The target is a DUF4258 domain-containing protein from Chloroflexota, possibly just one domain of it. Its binding site is an acid-rich surface formed mostly by strands and loops, and the binder is a nanobody.

Target sequence: MQIIYTRHARQRMKKRKVTTKQVEETLTYPDKVEPGDNGGDIAIRRYGGREVRVIYGEPEENNYVVYTVIKPRIR

Starting nanobody: QVQLVESGGGLVQTGDSLRLSCAASGRTRRIQILGWFRQAPGKERELVAAISRKLDISYYADFAKGRFTISRDNAKNMLYLRMSSLKPEDTAVYYCAASRSFSRYDGSVEFYYWGQGTQVTVSS

Predicted complex (target, then binder):
């Protein structure tokens, strides 16, 4: 598995305190995957009271591009 | 975007085995779950088995456990259903289906891509 982070993704990871380990875990062992609005997909994994959501593309099998991350609270 | 074509159906006798195949083409890399469904005359379509395209996770309906095996070959974009110890109640049209969604917590995955179906008829 290879993962490329866009500049935007790295900025959001720093701001929202999402580690590369969390992104790797979320892409490898997601709790949910949903189609995204603009051709990417959303991998989702629970971390306590929050989710890590990774918005990504897969241009080649098992090669990922991470476009951004979101870390919402679970309701 | 994704085309699914089933094959391998036919007329068999009680106790026989049969292997169904499903060829997937198109944008298959975004598929998360592949599954087999069946629909007998006058009944609702029901899930037979499903398998994650990437993870080693599969699910079987209770009636299929111990008799049916779902498998996949990602290199060939193939999905399979091996059915053994077939009974007349297994008579149905069998459908290959695919979803771009996955949920570990519940079975609320919607299947958006469907094949045309292949008839399986099991005689007494």
């Amino acid at each position: 598995m290879q993962i490329i982070y866009t500049r935007h993704a790295r900025q959001r990871m720093k701001k929202r305190k999402v580690t590369t380990k969390q992104v790797e875990e979320t892409l490898t062992y997601p709790d949910k995957v949903e189609p995204g609005d603009n051709g990417g997909d959303i991998a989702i994994r629970r971390y306590g009271g929050r989710e890590v959501r990774v918005i990504y593309g897969e241009p080649e099998e098992n090669n990922y591009v991470v476009y951004t991350v979101i870390k919402p609270r679970i309701r | 975007q994704v085309q699914l074509v089933e094959s391998g159906g036919g007329l068999v006798q009680t106790g026989d085995s049969l292997r169904l195949s499903c060829a997937a083409s198109g944008r298959t890399r975004r598929i998360q779950i592949l599954g087999w469904f069946r629909q007998a005359p006058g009944k609702e379509r029901e899930l037979v088995a499903a398998i994650s395209r990437k993870l080693d996770i599969s699910y079987y309906a209770d009636f299929a456990k111990g008799r049916f095996t779902i498998s996949r070959d990602n290199a060939k974009n193939m999905l399979y259903l091996r059915m053994s110890s077939l009974k007349p109640e297994d008579t149905a049209v069998y459908y290959c289906a695919a979803s771009r969604s996955f949920s570990r917590y519940d079975g609320s995955v919607e299947f958006y891509y469907w094949g045309q179906g292949t008839q399986v008829t099991v005689s007494s």

Both chains are numbered sequentially, without an antibody numbering scheme. All structures and binding changes here are computed, and none has been checked by experiment.

## Candidate 1

Binder R29 contacts target E58 through E61, binder R30 forms a salt bridge with target D41, and binder S101 grazes target V33 through P35. Binder F102 lies against target P30 through V33. What do R29K, R30I, S101A and F102V do together?

Prediction: Predicted affinity falls sharply, and the starting design stays. No reliable bound structure emerges. Losing the salt bridge or aromatic packing could matter, but the mutations cannot be separated.

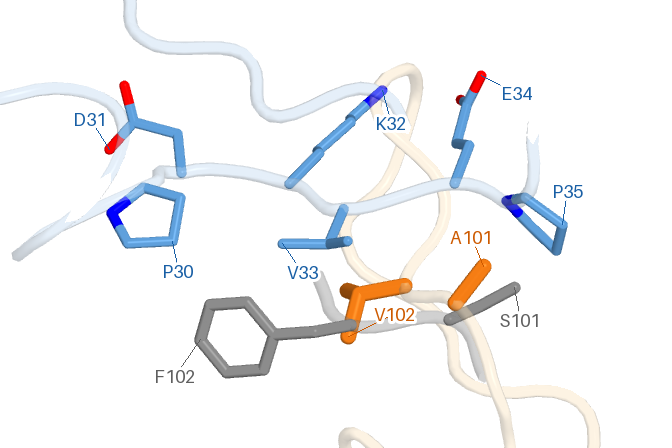
F102V and S101A overlaid on the earlier pose near target P30 through P35, with old side chains gray, new ones orange and target residues blue. The close-ups each come from a single predicted structure, whose polar contacts are dashed; a bond that most other predictions lack is treated as absent in the text.

## Candidate 2

Binder G107, in CDR3, makes no lasting target contact. What follows from G107P?

Prediction: The mutation is predicted to stabilize the complex and is kept. Proline makes no lasting contact either, and binder Y105 loses its hydrogen bond to target D31. The contacts do not explain the gain, though proline may stiffen the loop in a useful shape.

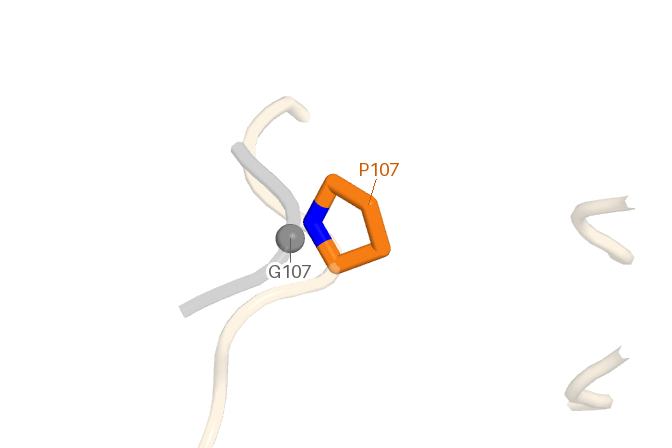
G107P, with no target residue close enough to draw.

## Candidate 3

Binder F102, in CDR3, rests on target D31, K32 and V33, sharing a backbone hydrogen bond with the valine. How does F102K fare?

Prediction: This candidate is far less likely to bind, by the model, and is dropped. Its placement is uncertain. A flexible, charged lysine probably cannot replace the ring's broad packing surface.

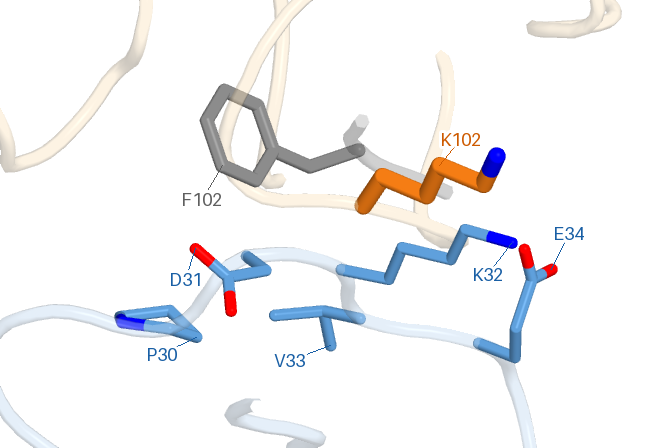
F102K overlaid on the earlier pose, beside target P30 through E34.

## Candidate 4

Binder Y105, in CDR3, now only brushes target D31. Does removing its side chain with Y105G matter?

Prediction: Predicted binding is about unchanged, and tyrosine stays. Glycine has no steady contact, while binder R104 gains packing against target Y29. The tyrosine ring appears to contribute little here.

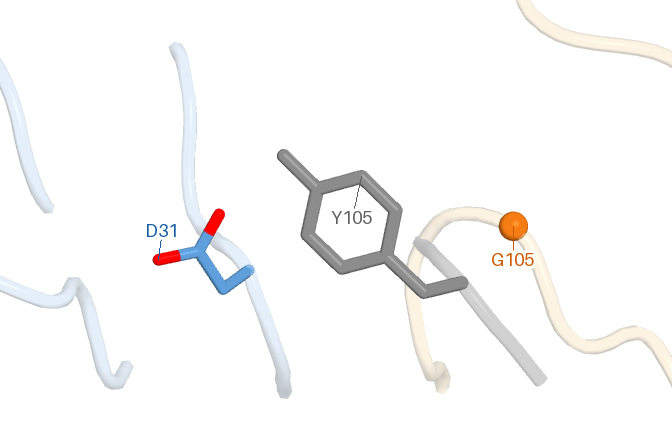
Y105G beside target D31.

## Candidate 5

Binder R29, in CDR1, lies along target E58, E60 and E61. What does R29L do?

Prediction: Predicted affinity holds roughly level, so the mutation is not adopted. Leucine still touches target E60 and E61, and binder R53 switches its salt bridge from target E61 to E58. Packing may be sufficient at this position despite the acidic neighbors.

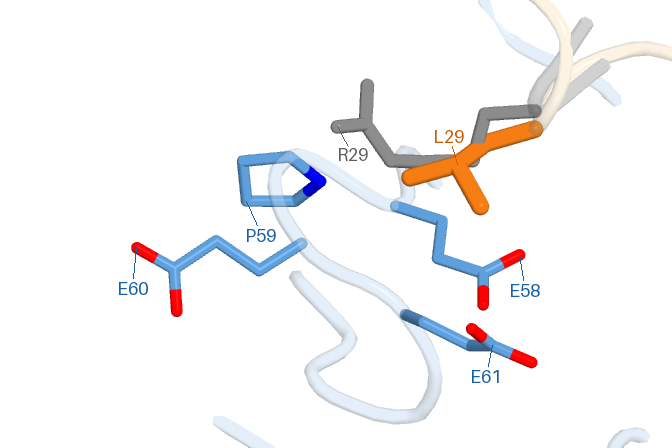
R29L beside target E58 through E61.

## Candidate 6

The ring of binder F102 covers target D31 through V33, including the positive K32. What happens with F102D?

Prediction: Predicted binding is greatly reduced, and phenylalanine stays. The model finds no dependable arrangement. With either charge faring badly, the likely need is for a large nonpolar surface.

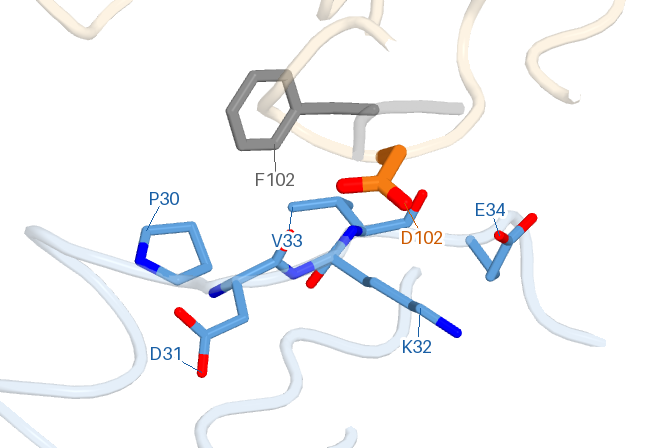
F102D overlaid on the earlier pose, beside target P30 through E34.

## Candidate 7

Binder R30, in CDR1, pairs with target D41 and hydrogen-bonds to the backbone of target G39 and G40. How does R30Y compare?

Prediction: It is predicted to destabilize the complex and is set aside. Tyrosine only skims target G39, D41 and E58. Arginine's charge and multiple hydrogen-bond donors probably suit this patch better.

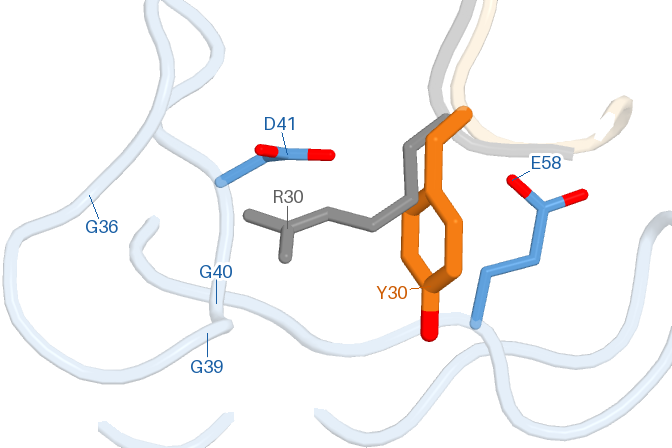
R30Y near target G39, G40, D41 and E58.

## Candidate 8

In the best design so far, binder S101 in CDR3 hydrogen-bonds to target E34. What is the effect of S101K?

Prediction: There is little change in predicted affinity, and serine stays. Lysine leans on target P35 but loses the hydrogen bond, perhaps an even trade.

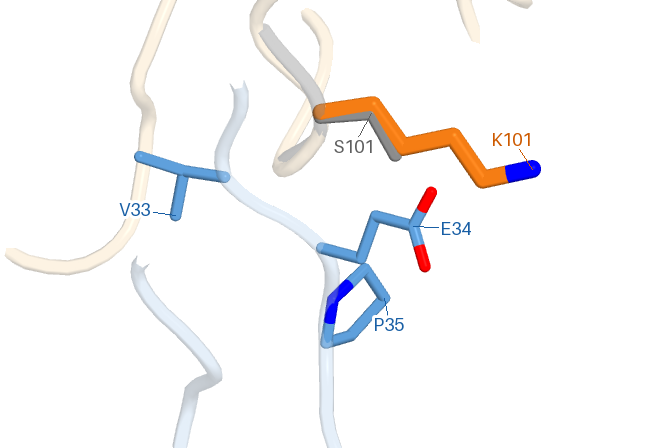
S101K beside target V33, E34 and P35.

## Candidate 9

Binder S101 therefore still holds its hydrogen bond to target E34. What about S101R?

Prediction: Predicted affinity rises, and the mutation is carried forward. Arginine touches target P35, as lysine does, and also forms a salt bridge with target E34. That pairing plausibly explains the difference between them.

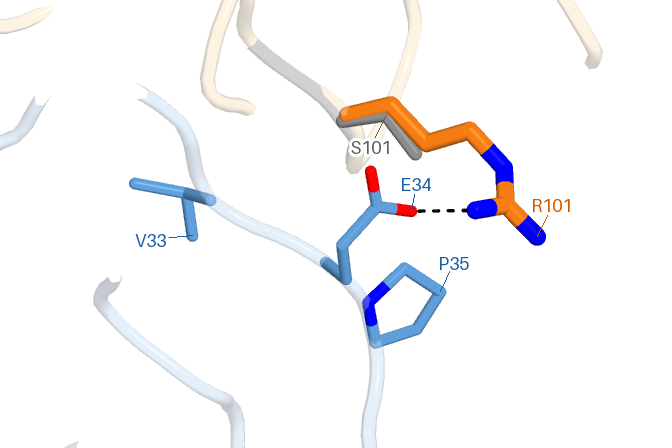
S101R beside target V33, E34 and P35.

## Candidate 10

Binder F111, in CDR3, has no persistent target contact. What does adding a hydroxyl through F111Y do?

Prediction: Predicted binding is improved, making this the best design so far. Tyrosine also stays off the target. Binder R104 no longer sits near target R45, which might ease charge repulsion, but no direct contact explains the gain.

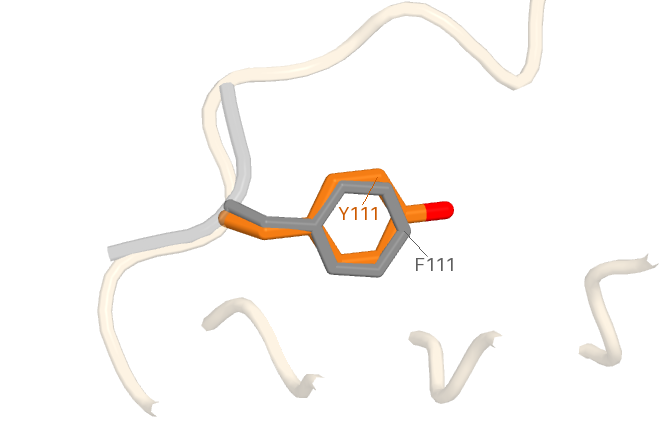
F111Y, with no target residue close enough to draw.

## Candidate 11

Binder L55, in CDR2, grazes target T28 through P30, while binder S103, in CDR3, grazes target D31 and K32. How do L55N and S103H fare together?

Prediction: The pair lowers predicted affinity and is discarded. Asparagine hydrogen-bonds to the backbone of target T28, and histidine touches target K32 and hydrogen-bonds to E34. However, binder F102 loses packing against target D31 and K32, and binder K54 loses its bond to target N62. These losses may outweigh the additions, though neither mutation can be singled out.

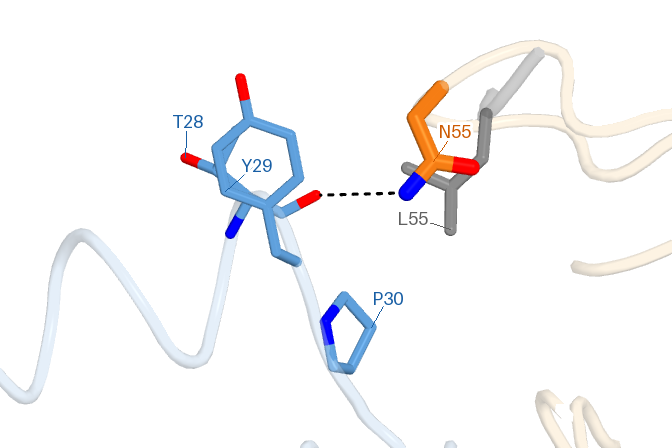
L55N beside target T28, Y29 and P30.

## Candidate 12

Binder Q32, in CDR1, sits against target V33. What does Q32H change?

Prediction: The candidate is about as likely to bind, by the model, and is not kept. Histidine retains that contact and hydrogen-bonds to target D41. Binder R100 meanwhile loses its salt bridge to the same aspartate and its contact with target P35, possibly cancelling the benefit.

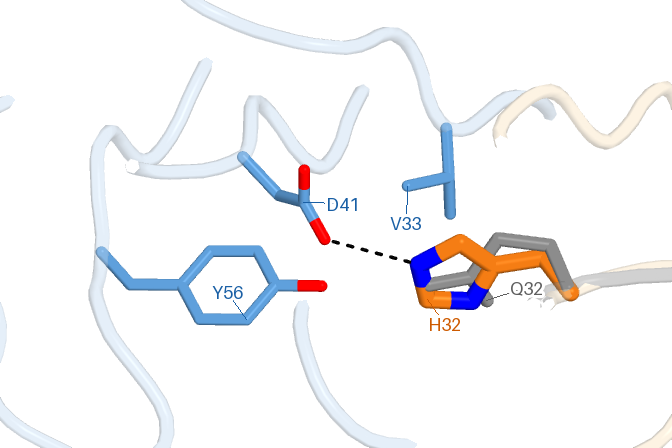
Q32H near target V33, D41 and Y56.

## Candidate 13

Binder R53, in CDR2, forms a salt bridge with target E61. Binder R101 pairs with target E34 and touches P35. What results from R53S with R101P?

Prediction: Together they are predicted to destabilize the complex severely, so both arginines stay. No trustworthy structure results. Lost charge pairing, or proline distorting the backbone beside binder F102, could be responsible.

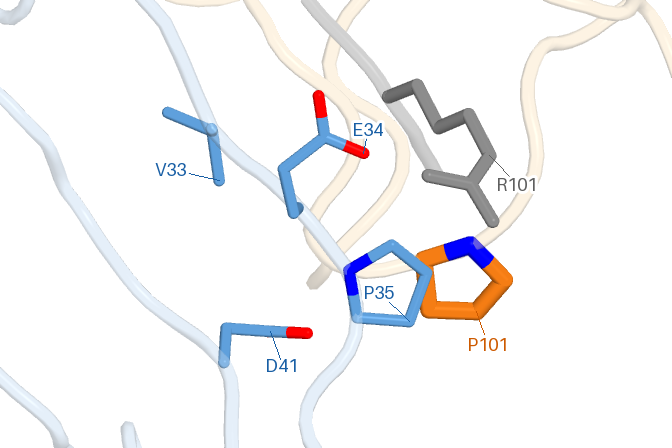
R101P overlaid on the earlier pose, near target V33, E34, P35 and D41.

## Candidate 14

Binder R29 contacts target E58 through E61, and binder Q32 touches target V33. In CDR3, S103 brushes target D31 and K32, while binder Y112 has no steady contact. What do R29L, Q32H, S103D and Y112N do together?

Prediction: Predicted binding is improved, and all four are kept. Leucine rests on target E60 and E61, histidine hydrogen-bonds to target D41, and asparagine stays off the target. Aspartate packs against target K32, where opposite charges may help. R29L and Q32H are each about neutral in earlier designs, so the gain may come from the other mutations or from the combination.

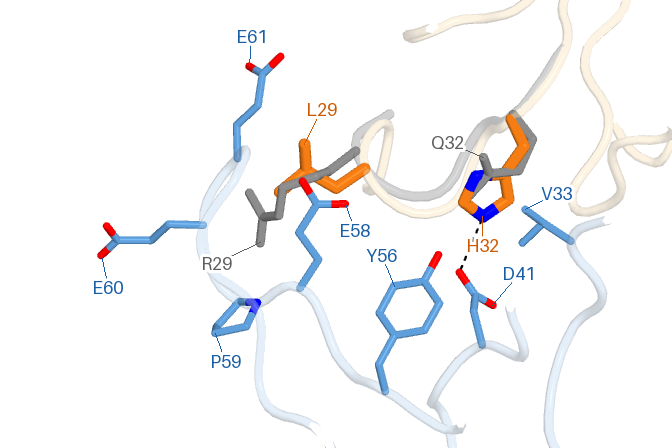
R29L and Q32H near target V33, D41, Y56 and E58 through E61.

## Candidate 15

Binder I33, in CDR1, makes no lasting target contact, and binder L55 now touches target Y29. What is the effect of I33L with L55Y?

Prediction: This candidate is more likely to bind, by the model, and both mutations are carried forward. Binder L33 stays off the target, while the tyrosine spreads over target T28, P30 and V33. Its broader packing may outweigh the lost salt bridge between binder R104 and target D31, though neither mutation is tested alone.

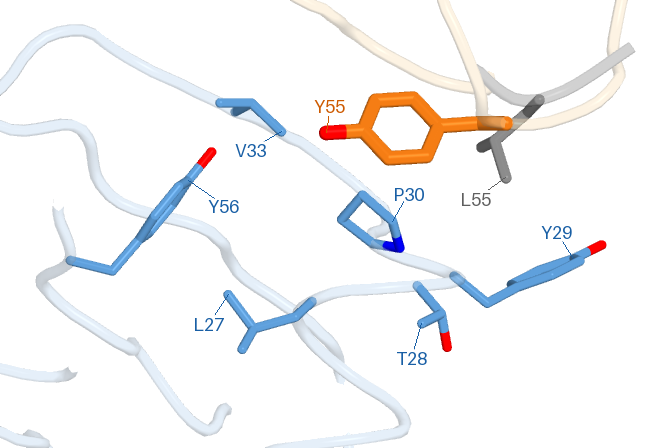
L55Y near target L27 through P30, V33 and Y56.

## Candidate 16

Binder R100, in CDR3, now only skims target V33 through P35. How does R100I fare?

Prediction: Predicted affinity is essentially the same, and arginine stays. Isoleucine settles against target P35, but binder R53 and K54 lose bonds to target E58 and N62, respectively. These changes may offset each other.

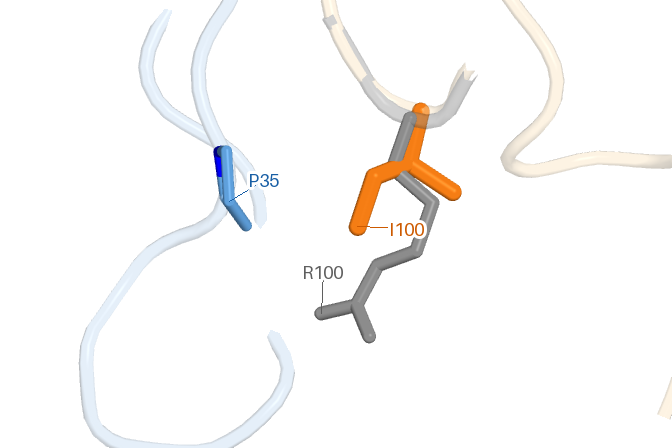
R100I beside target P35.

## The final design and what the target favors

Candidate 15 is the best overall, with predicted binding far better than at the start. It carries R29L, Q32H, I33L, L55Y, S101R, S103D, G107P, F111Y and Y112N.

Final nanobody: QVQLVESGGGLVQTGDSLRLSCAASGRTLRIHLLGWFRQAPGKERELVAAISRKYDISYYADFAKGRFTISRDNAKNMLYLRMSSLKPEDTAVYYCAASRRFDRYDPSVEYNYWGQGTQVTVSS

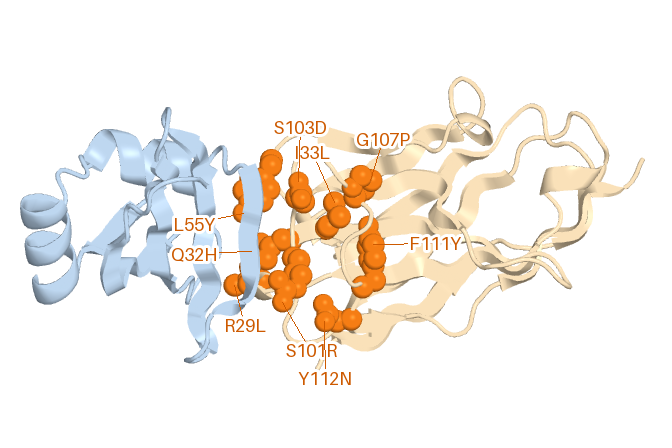
The final complex, with the target pale blue, the binder pale orange and side chains that differ from the start as orange spheres.

The predictions favor aromatic packing around target P30 and V33, supplied by binder F102 and probably helped by Y55. Backbone hydrogen bonds from binder F102 and R104 hold CDR3 along the target strand at V33 and D31.

Around this core, they favor positive side chains that reach acidic partners: binder R30 at target D41, and binder R53 and K54 at target E58. Arginine is also preferred at binder position 101, although the final model retains its packing against target P35 without the E34 salt bridge. Away from the interface, binder P107 and Y111 are favored for less certain reasons, while positions 29, 32, 100 and 105 tolerate the single mutations tried.

The predictions argue against a charge at binder position 102, tyrosine at 30, the combination of serine at 53 with proline at 101, and new hydrogen bonds that come at the expense of the central aromatic packing.